# Tuning a nanobody against methyltransferase H

The target is ribosomal RNA large subunit methyltransferase H from Bacteroidota: MKVVFLVTGKDAEQWITVGVEKYSGRIGKYVPFEYVVIPEVRQKKTINDAAVVKEKEGVALLNRIQDSDYLVLLDQRGNKHTSESFAEWFQGMMNRSLKRCVFVAGGAWGFSEKVYQRANFMLSLSDMTFNHQVIRIMFLEQLYRALTILRGEPYHHE

The starting binder is a nanobody of 119 residues: EVQLVESGGGVVQPGGSLRLSCAASGFSIEGFPLYWYRQAAGIERELIASIMDGRPPYYVDSVKGRFTISRDNSENTMYLQMNSLRAEDTGLYYCAARDLHGPDGRTYWGQGTLVTVSS

Structure prediction before any mutation:
Amino acid sequence: MKVVFLVTGKDAEQWITVGVEKYSGRIGKYVPFEYVVIPEVRQKKTINDAAVVKEKEGVALLNRIQDSDYLVLLDQRGNKHTSESFAEWFQGMMNRSLKRCVFVAGGAWGFSEKVYQRANFMLSLSDMTFNHQVIRIMFLEQLYRALTILRGEPYHHE
Amino acid sequence: EVQLVESGGGVVQPGGSLRLSCAASGFSIEGFPLYWYRQAAGIERELIASIMDGRPPYYVDSVKGRFTISRDNSENTMYLQMNSLRAEDTGLYYCAARDLHGPDGRTYWGQGTLVTVSS
């Protein structure tokens, strides 16, 4: 199973990019892994175009999604997990013979209606609100932690 | 067992109002994308409104300003307030919930409630 992490939004600050590269490299030792940045939709002057931006971001996202993909949205309203239950859930995904499992962190405007209609699962990382670039590192660290739990490796202590 | 049950449909004159309800059982609606769809005779089911906690409601242009979607998590019920009804609003109205909490990403559908706008 290949894991893909898609993010939408602005180019990351340098310290975010370094963190993403670090954890992506670690994850890549366990599973086939790809990190993809979908550029933020350029707006001319008006904030009233929020619905148009959301729709365009949704189209760009869905154009990268294959019909057989299992699509997971990172969304605060999604399922909550402990590190152990997330590892068990991820093992369940690997046992389903999926070709690709795709995790998505959205842009500032959230996901379009078509994205929610296509999605298979919603995952919540926390009840707290986090910066959308910090979420990238948080997700990758939690995915790495889940992989270490599944391999019985000494990263997670509980 | 998961169920969605619509109610509040009926016959109304143009310019009239109706309030539809969608009562859920077997799951909590909190955190779920919830939808109202409309199906006119001979036409595919169309999305008309959606609601999710923590974001503004969505409406298609044909119902904006006339319809209001809302939810009451304590009663596990979604609503559609329909004002200034027109003949083209006639159809079967379905509520739906997108289950993004289960492993399969299913959509749960109600049975539909009929709205007839006739002069």

The site on the target runs from a helix (E113, Y116, Q117, R118) through a loop (A119, N120) into a strand (F121, M122). Strand residue Y70 and loop residues R77, G78, N79 and R96 complete it. Numbering is sequential along each chain and follows no antibody scheme.

Every structure and effect on binding here is computed, not measured. Each mutant is compared with its parent, the best design so far.

## 1. M52->T

Binder M52, in CDR2, rests against target R77 and Y116. Is threonine a help, a hindrance or neither?

A large hindrance, by prediction. The mutant has no reliable pose, so its contacts are unknown. Short, branched threonine may lack the reach to cover both target side chains.

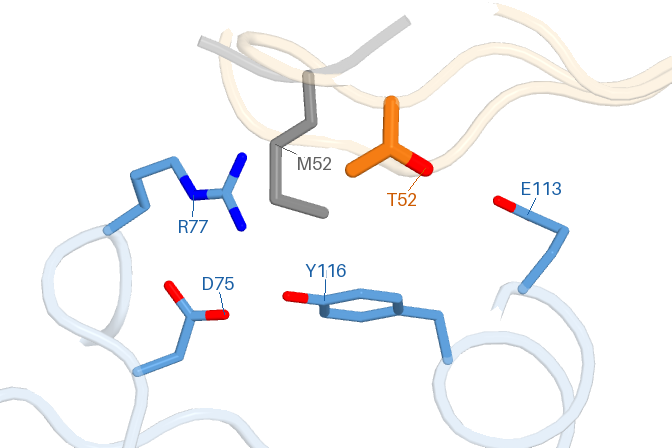
M52->T, with the old side chain in gray, the new one in orange, and target D75, R77, E113 and Y116 in blue. Here and below, any dashes link polar atoms that lie close in one sampled model; the text follows the consensus of the predictions, so the two can differ.

## 2. L100->Y

In CDR3, binder L100 lies along target A119 through M122 and shares a backbone-to-backbone hydrogen bond with M122. Does tyrosine push affinity up or down?

Far down, the prediction says, and no trustworthy pose emerges. A bulky ring plausibly holds the two backbones too far apart to pair.

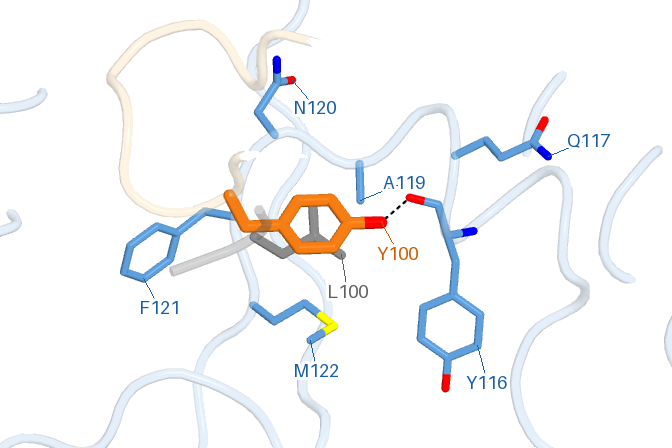
L100->Y beside target Y116, Q117 and A119 through M122.

## 3. R98->K

Binder R98, also in CDR3, hydrogen bonds to the backbone of target Q117 and A119. Does lysine strengthen or weaken the complex?

It strengthens the modelled complex, and this mutant becomes the parent. K98 bonds to the same partners, so the contacts alone do not explain the gain. Its compact amine may fit the carbonyls at the helix end more easily than arginine's broad tip.

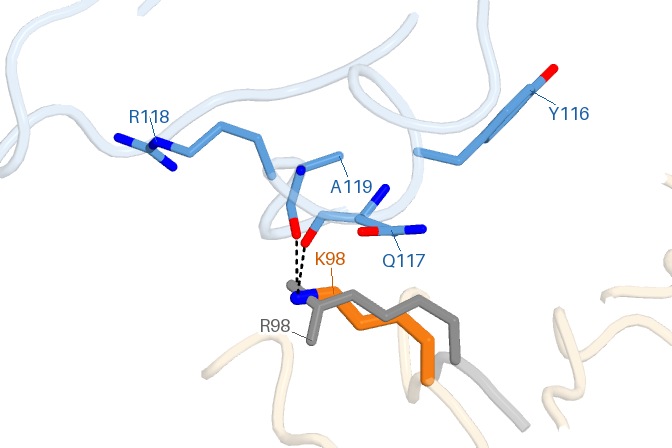
R98->K with target Y116, Q117, R118 and A119.

## 4. K98->Y

The binder's new K98 holds the target backbone at Q117 and A119. Is it fair to say that a tyrosine mutant outperforms the parent?

No, it is predicted to bind far worse, and it cannot be placed with confidence. A rigid, neutral ring is probably a poor substitute for a flexible, charged hydrogen bond donor.

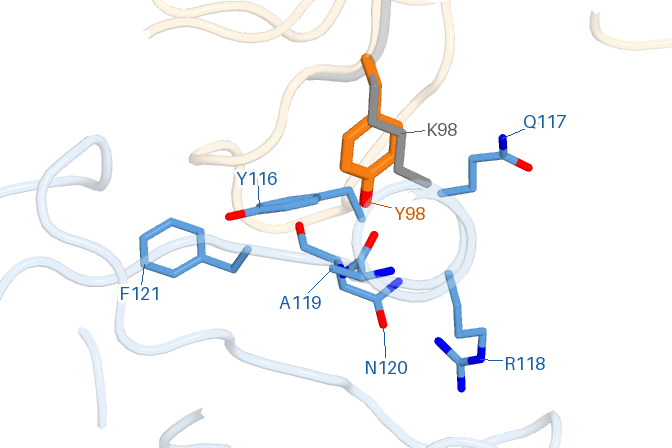
K98->Y laid onto the parent's pose, with target Y116 through F121.

## 5. S50->R

Binder S50, in CDR2, hydrogen bonds to target E113. Could arginine weaken the interaction?

Yes, predicted binding falls sharply. R50 forms a salt bridge with E113, and binder L47 also meets that glutamate. However, binder Y35 loses its packing against target Q117, as does binder R55 against target Y116. The long side chain seems to disturb its neighbors, costing more than the charge pair returns.

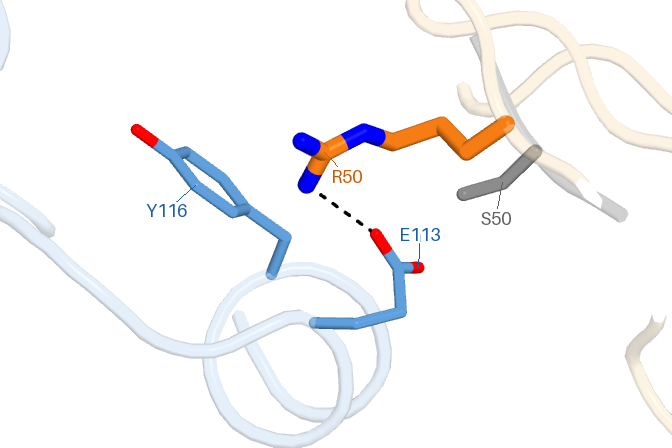
S50->R near target E113 and Y116.

## 6. Y35->W

Binder Y35, in CDR1, hydrogen bonds to target E113 and leans on Q117. Would tryptophan be expected to raise or lower binding?

Raise it, by the computed ranking, so W35 joins K98 in the parent. It keeps both contacts and adds target Y116. Elsewhere, binder Y37 gains a hydrogen bond to target Q117, while binder L47 and K98 settle against target E113 and Y116, respectively. The indole likely covers more of the helix while still donating a hydrogen bond.

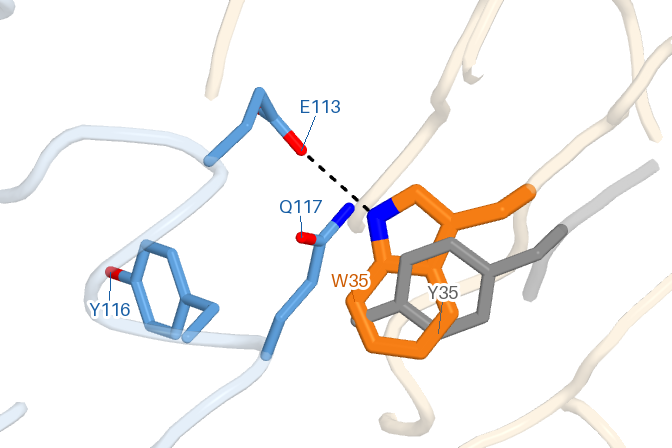
Y35->W with target E113, Y116 and Q117.

## 7. K98->H

Binder K98 now lies against target Y116 and Q117, besides bonding to the Q117 and A119 backbone. What is your verdict on histidine: help, hindrance or neither?

A severe hindrance in the prediction, with no dependable pose. Histidine is shorter and mostly neutral, which supports the idea that this position needs reach and positive charge.

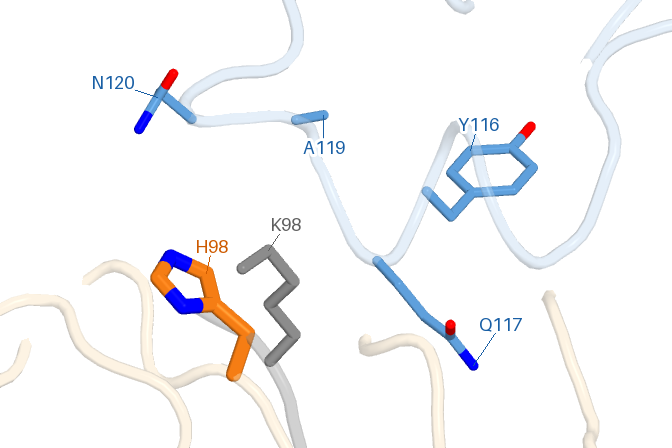
K98->H laid onto the parent's pose, with target Y116, Q117, A119 and N120.

## 8. H101->T

Binder H101, in CDR3, sits against target G78, hydrogen bonds to the backbone of R77, and uses its own backbone to bond to N79. Which way does threonine push affinity?

Down, according to the model. T101 only grazes target N79 and F121, although binder L100 picks up a backbone hydrogen bond to N79. Threonine is probably too short to cover this target loop.

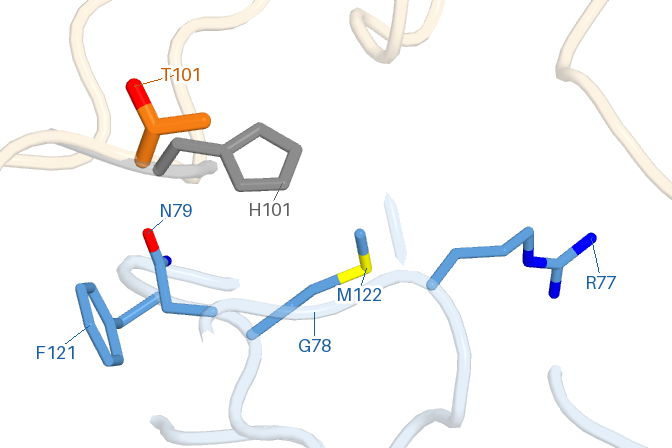
H101->T with target R77, G78, N79, F121 and M122.

## 9. G102->Q

Binder G102, next along CDR3, makes only faint contact with target Y70, N120 and F121. Does glutamine strengthen or weaken the complex?

It greatly weakens the predicted complex. Q102 brushes the same residues, while binder K98 loses its packing against target Y116 and Q117. That suggests a shift in CDR3, but the local contacts do not reveal why glutamine would cause one.

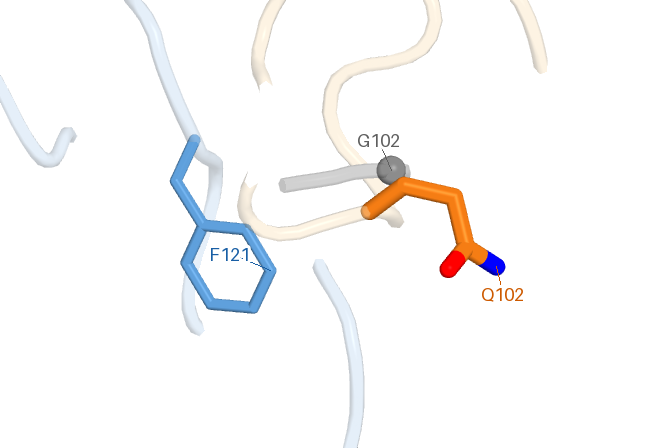
G102->Q beside target F121.

## 10. L100->I

Binder L100 spans target A119 through M122 and pairs with the M122 backbone. Does its isomer isoleucine outperform it?

No, computed binding is far worse. I100 retains only the packing against M122. It gains a backbone hydrogen bond to target N79, while binder H101 loses its own bond there and its contact with target G78. Branching next to the backbone probably repositions the loop, so hydrophobicity alone seems insufficient.

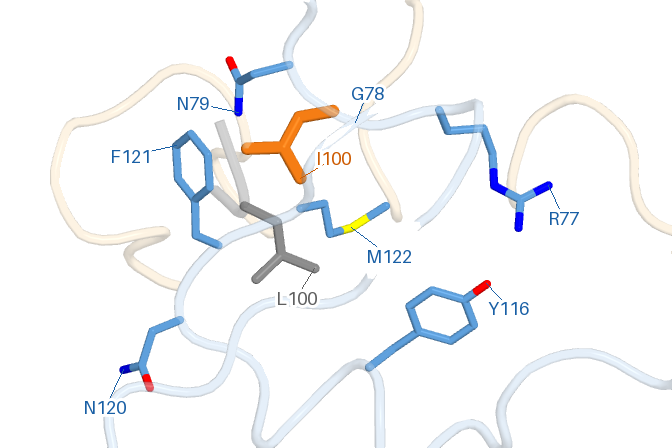
L100->I with target R77 through N79, Y116 and N120 through M122.

## 11. H101->L

Binder H101 engages the target loop at R77, G78 and N79. Could leucine weaken the interaction?

Unlikely; predicted binding stays similar, and the parent is kept. L101 gives up the hydrogen bond to R77 but nestles against G78 and N79, preserving the backbone bond to N79. Set beside threonine, this suggests that covering the loop matters more than histidine's polarity.

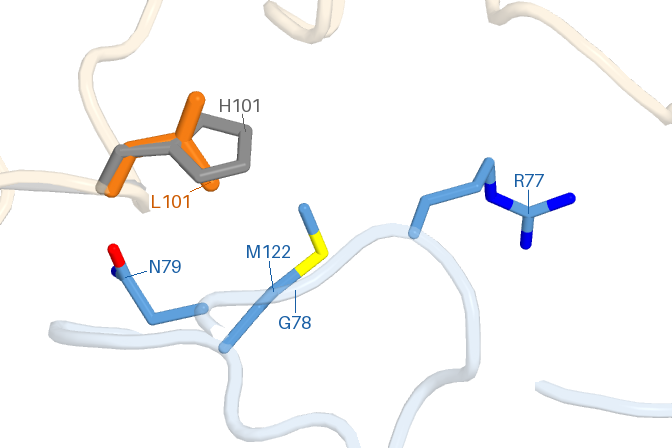
H101->L with target R77, G78, N79 and M122.

## 12. P33->I

Binder P33, in CDR1, has no consistent contact with the target. Would isoleucine raise or lower binding?

It is expected to raise it, and I33 is carried forward. The new side chain reaches target Y116, and the backbone of binder D104 gains a hydrogen bond to target N120. Binder D53 and R55 lose hydrogen bonds to target R77 and F111, respectively, but R55 also escapes the like charge of target K54. Extra nonpolar cover for Y116 is a plausible cause, perhaps helped by reduced repulsion.

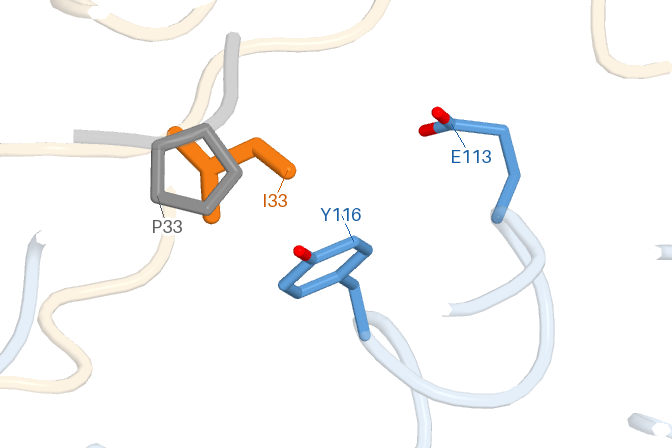
P33->I near target E113 and Y116.

## 13. M52->Y

Binder M52 now touches target R77, Y116 and M122. Does tyrosine help, hinder or do neither?

It hinders predicted binding. Y52 keeps R77 and M122 but loses Y116. Flexible methionine may follow a surface that neither a stiff ring nor a short threonine can match.

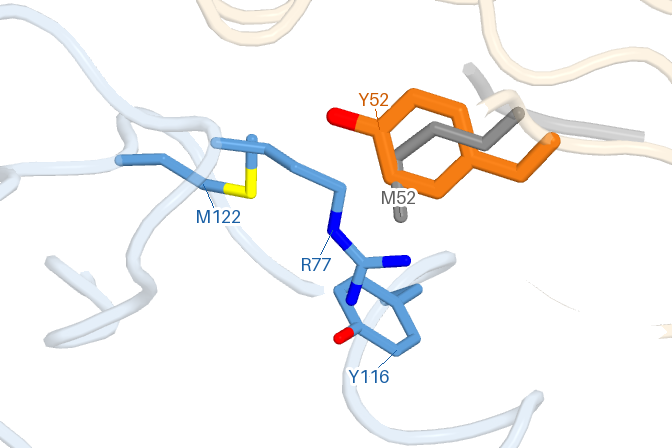
M52->Y with target R77, Y116 and M122.

## 14. Y58->F

Binder Y58, in CDR2, rests on target E113. Does phenylalanine move affinity up or down?

Neither direction, it seems from the prediction, so the parent stays. F58 makes the same contact, which suggests the hydroxyl contributes little.

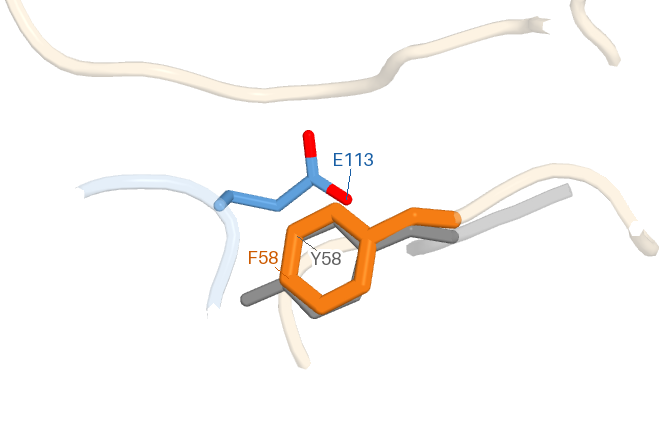
Y58->F beside target E113.

## 15. G102->D

Binder G102 still skims target Y70, N120 and F121. Does aspartate strengthen or weaken the complex?

Neither; modelled binding is about the same, and glycine stays. D102 lightly touches N120 and F121. Binder P103 takes over from L100 in packing against F121, while binder W35 loses target Y116 and binder D104 loses its bond to N120. Glycine is apparently not essential, although glutamine was tried in a different parent.

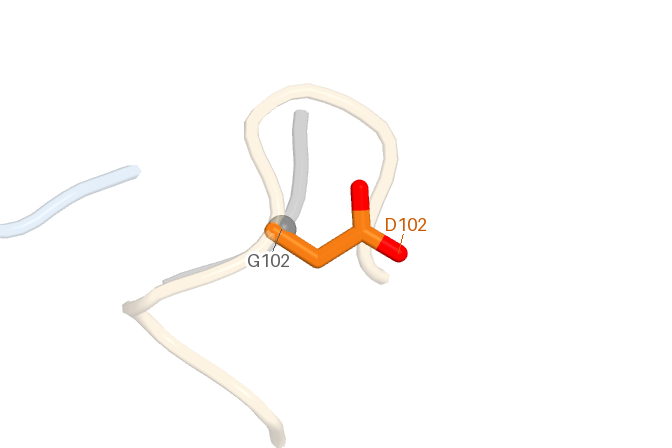
G102->D, with no target residue close enough to be drawn.

## What this target wants

The best design combines P33->I/Y35->W/R98->K: EVQLVESGGGVVQPGGSLRLSCAASGFSIEGFILWWYRQAAGIERELIASIMDGRPPYYVDSVKGRFTISRDNSENTMYLQMNSLRAEDTGLYYCAAKDLHGPDGRTYWGQGTLVTVSS

Its predicted binding is far better than the starting design's, and its interface is modelled with confidence.

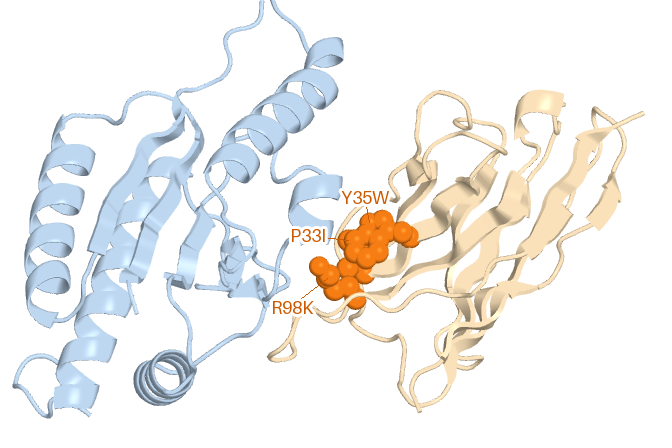
The whole final complex, with the target in pale blue, the binder in pale orange and the P33->I/Y35->W/R98->K side chains as orange spheres.

At the target helix, the predictions favor nonpolar cover for Y116, supplied by binder I33, W35 and a flexible M52. Target E113 takes hydrogen bonds from binder W35 and a small S50, a salt bridge from R55, and contact from either tyrosine or phenylalanine at 58.

In CDR3, they favor a slender, positive K98 for the target backbone at Q117 and A119, and leucine at 100 to lie along target A119 through M122. Binder position 101 needs enough side chain to cover the loop around target G78, and histidine or leucine serves.

The changes they disfavor in the binder are rings at 52, 98 or 100, threonine at 52 or 101, isoleucine at 100 and glutamine at 102. Arginine at 50 fares badly too, even with its new salt bridge, so check what a mutation displaces as well as what it adds.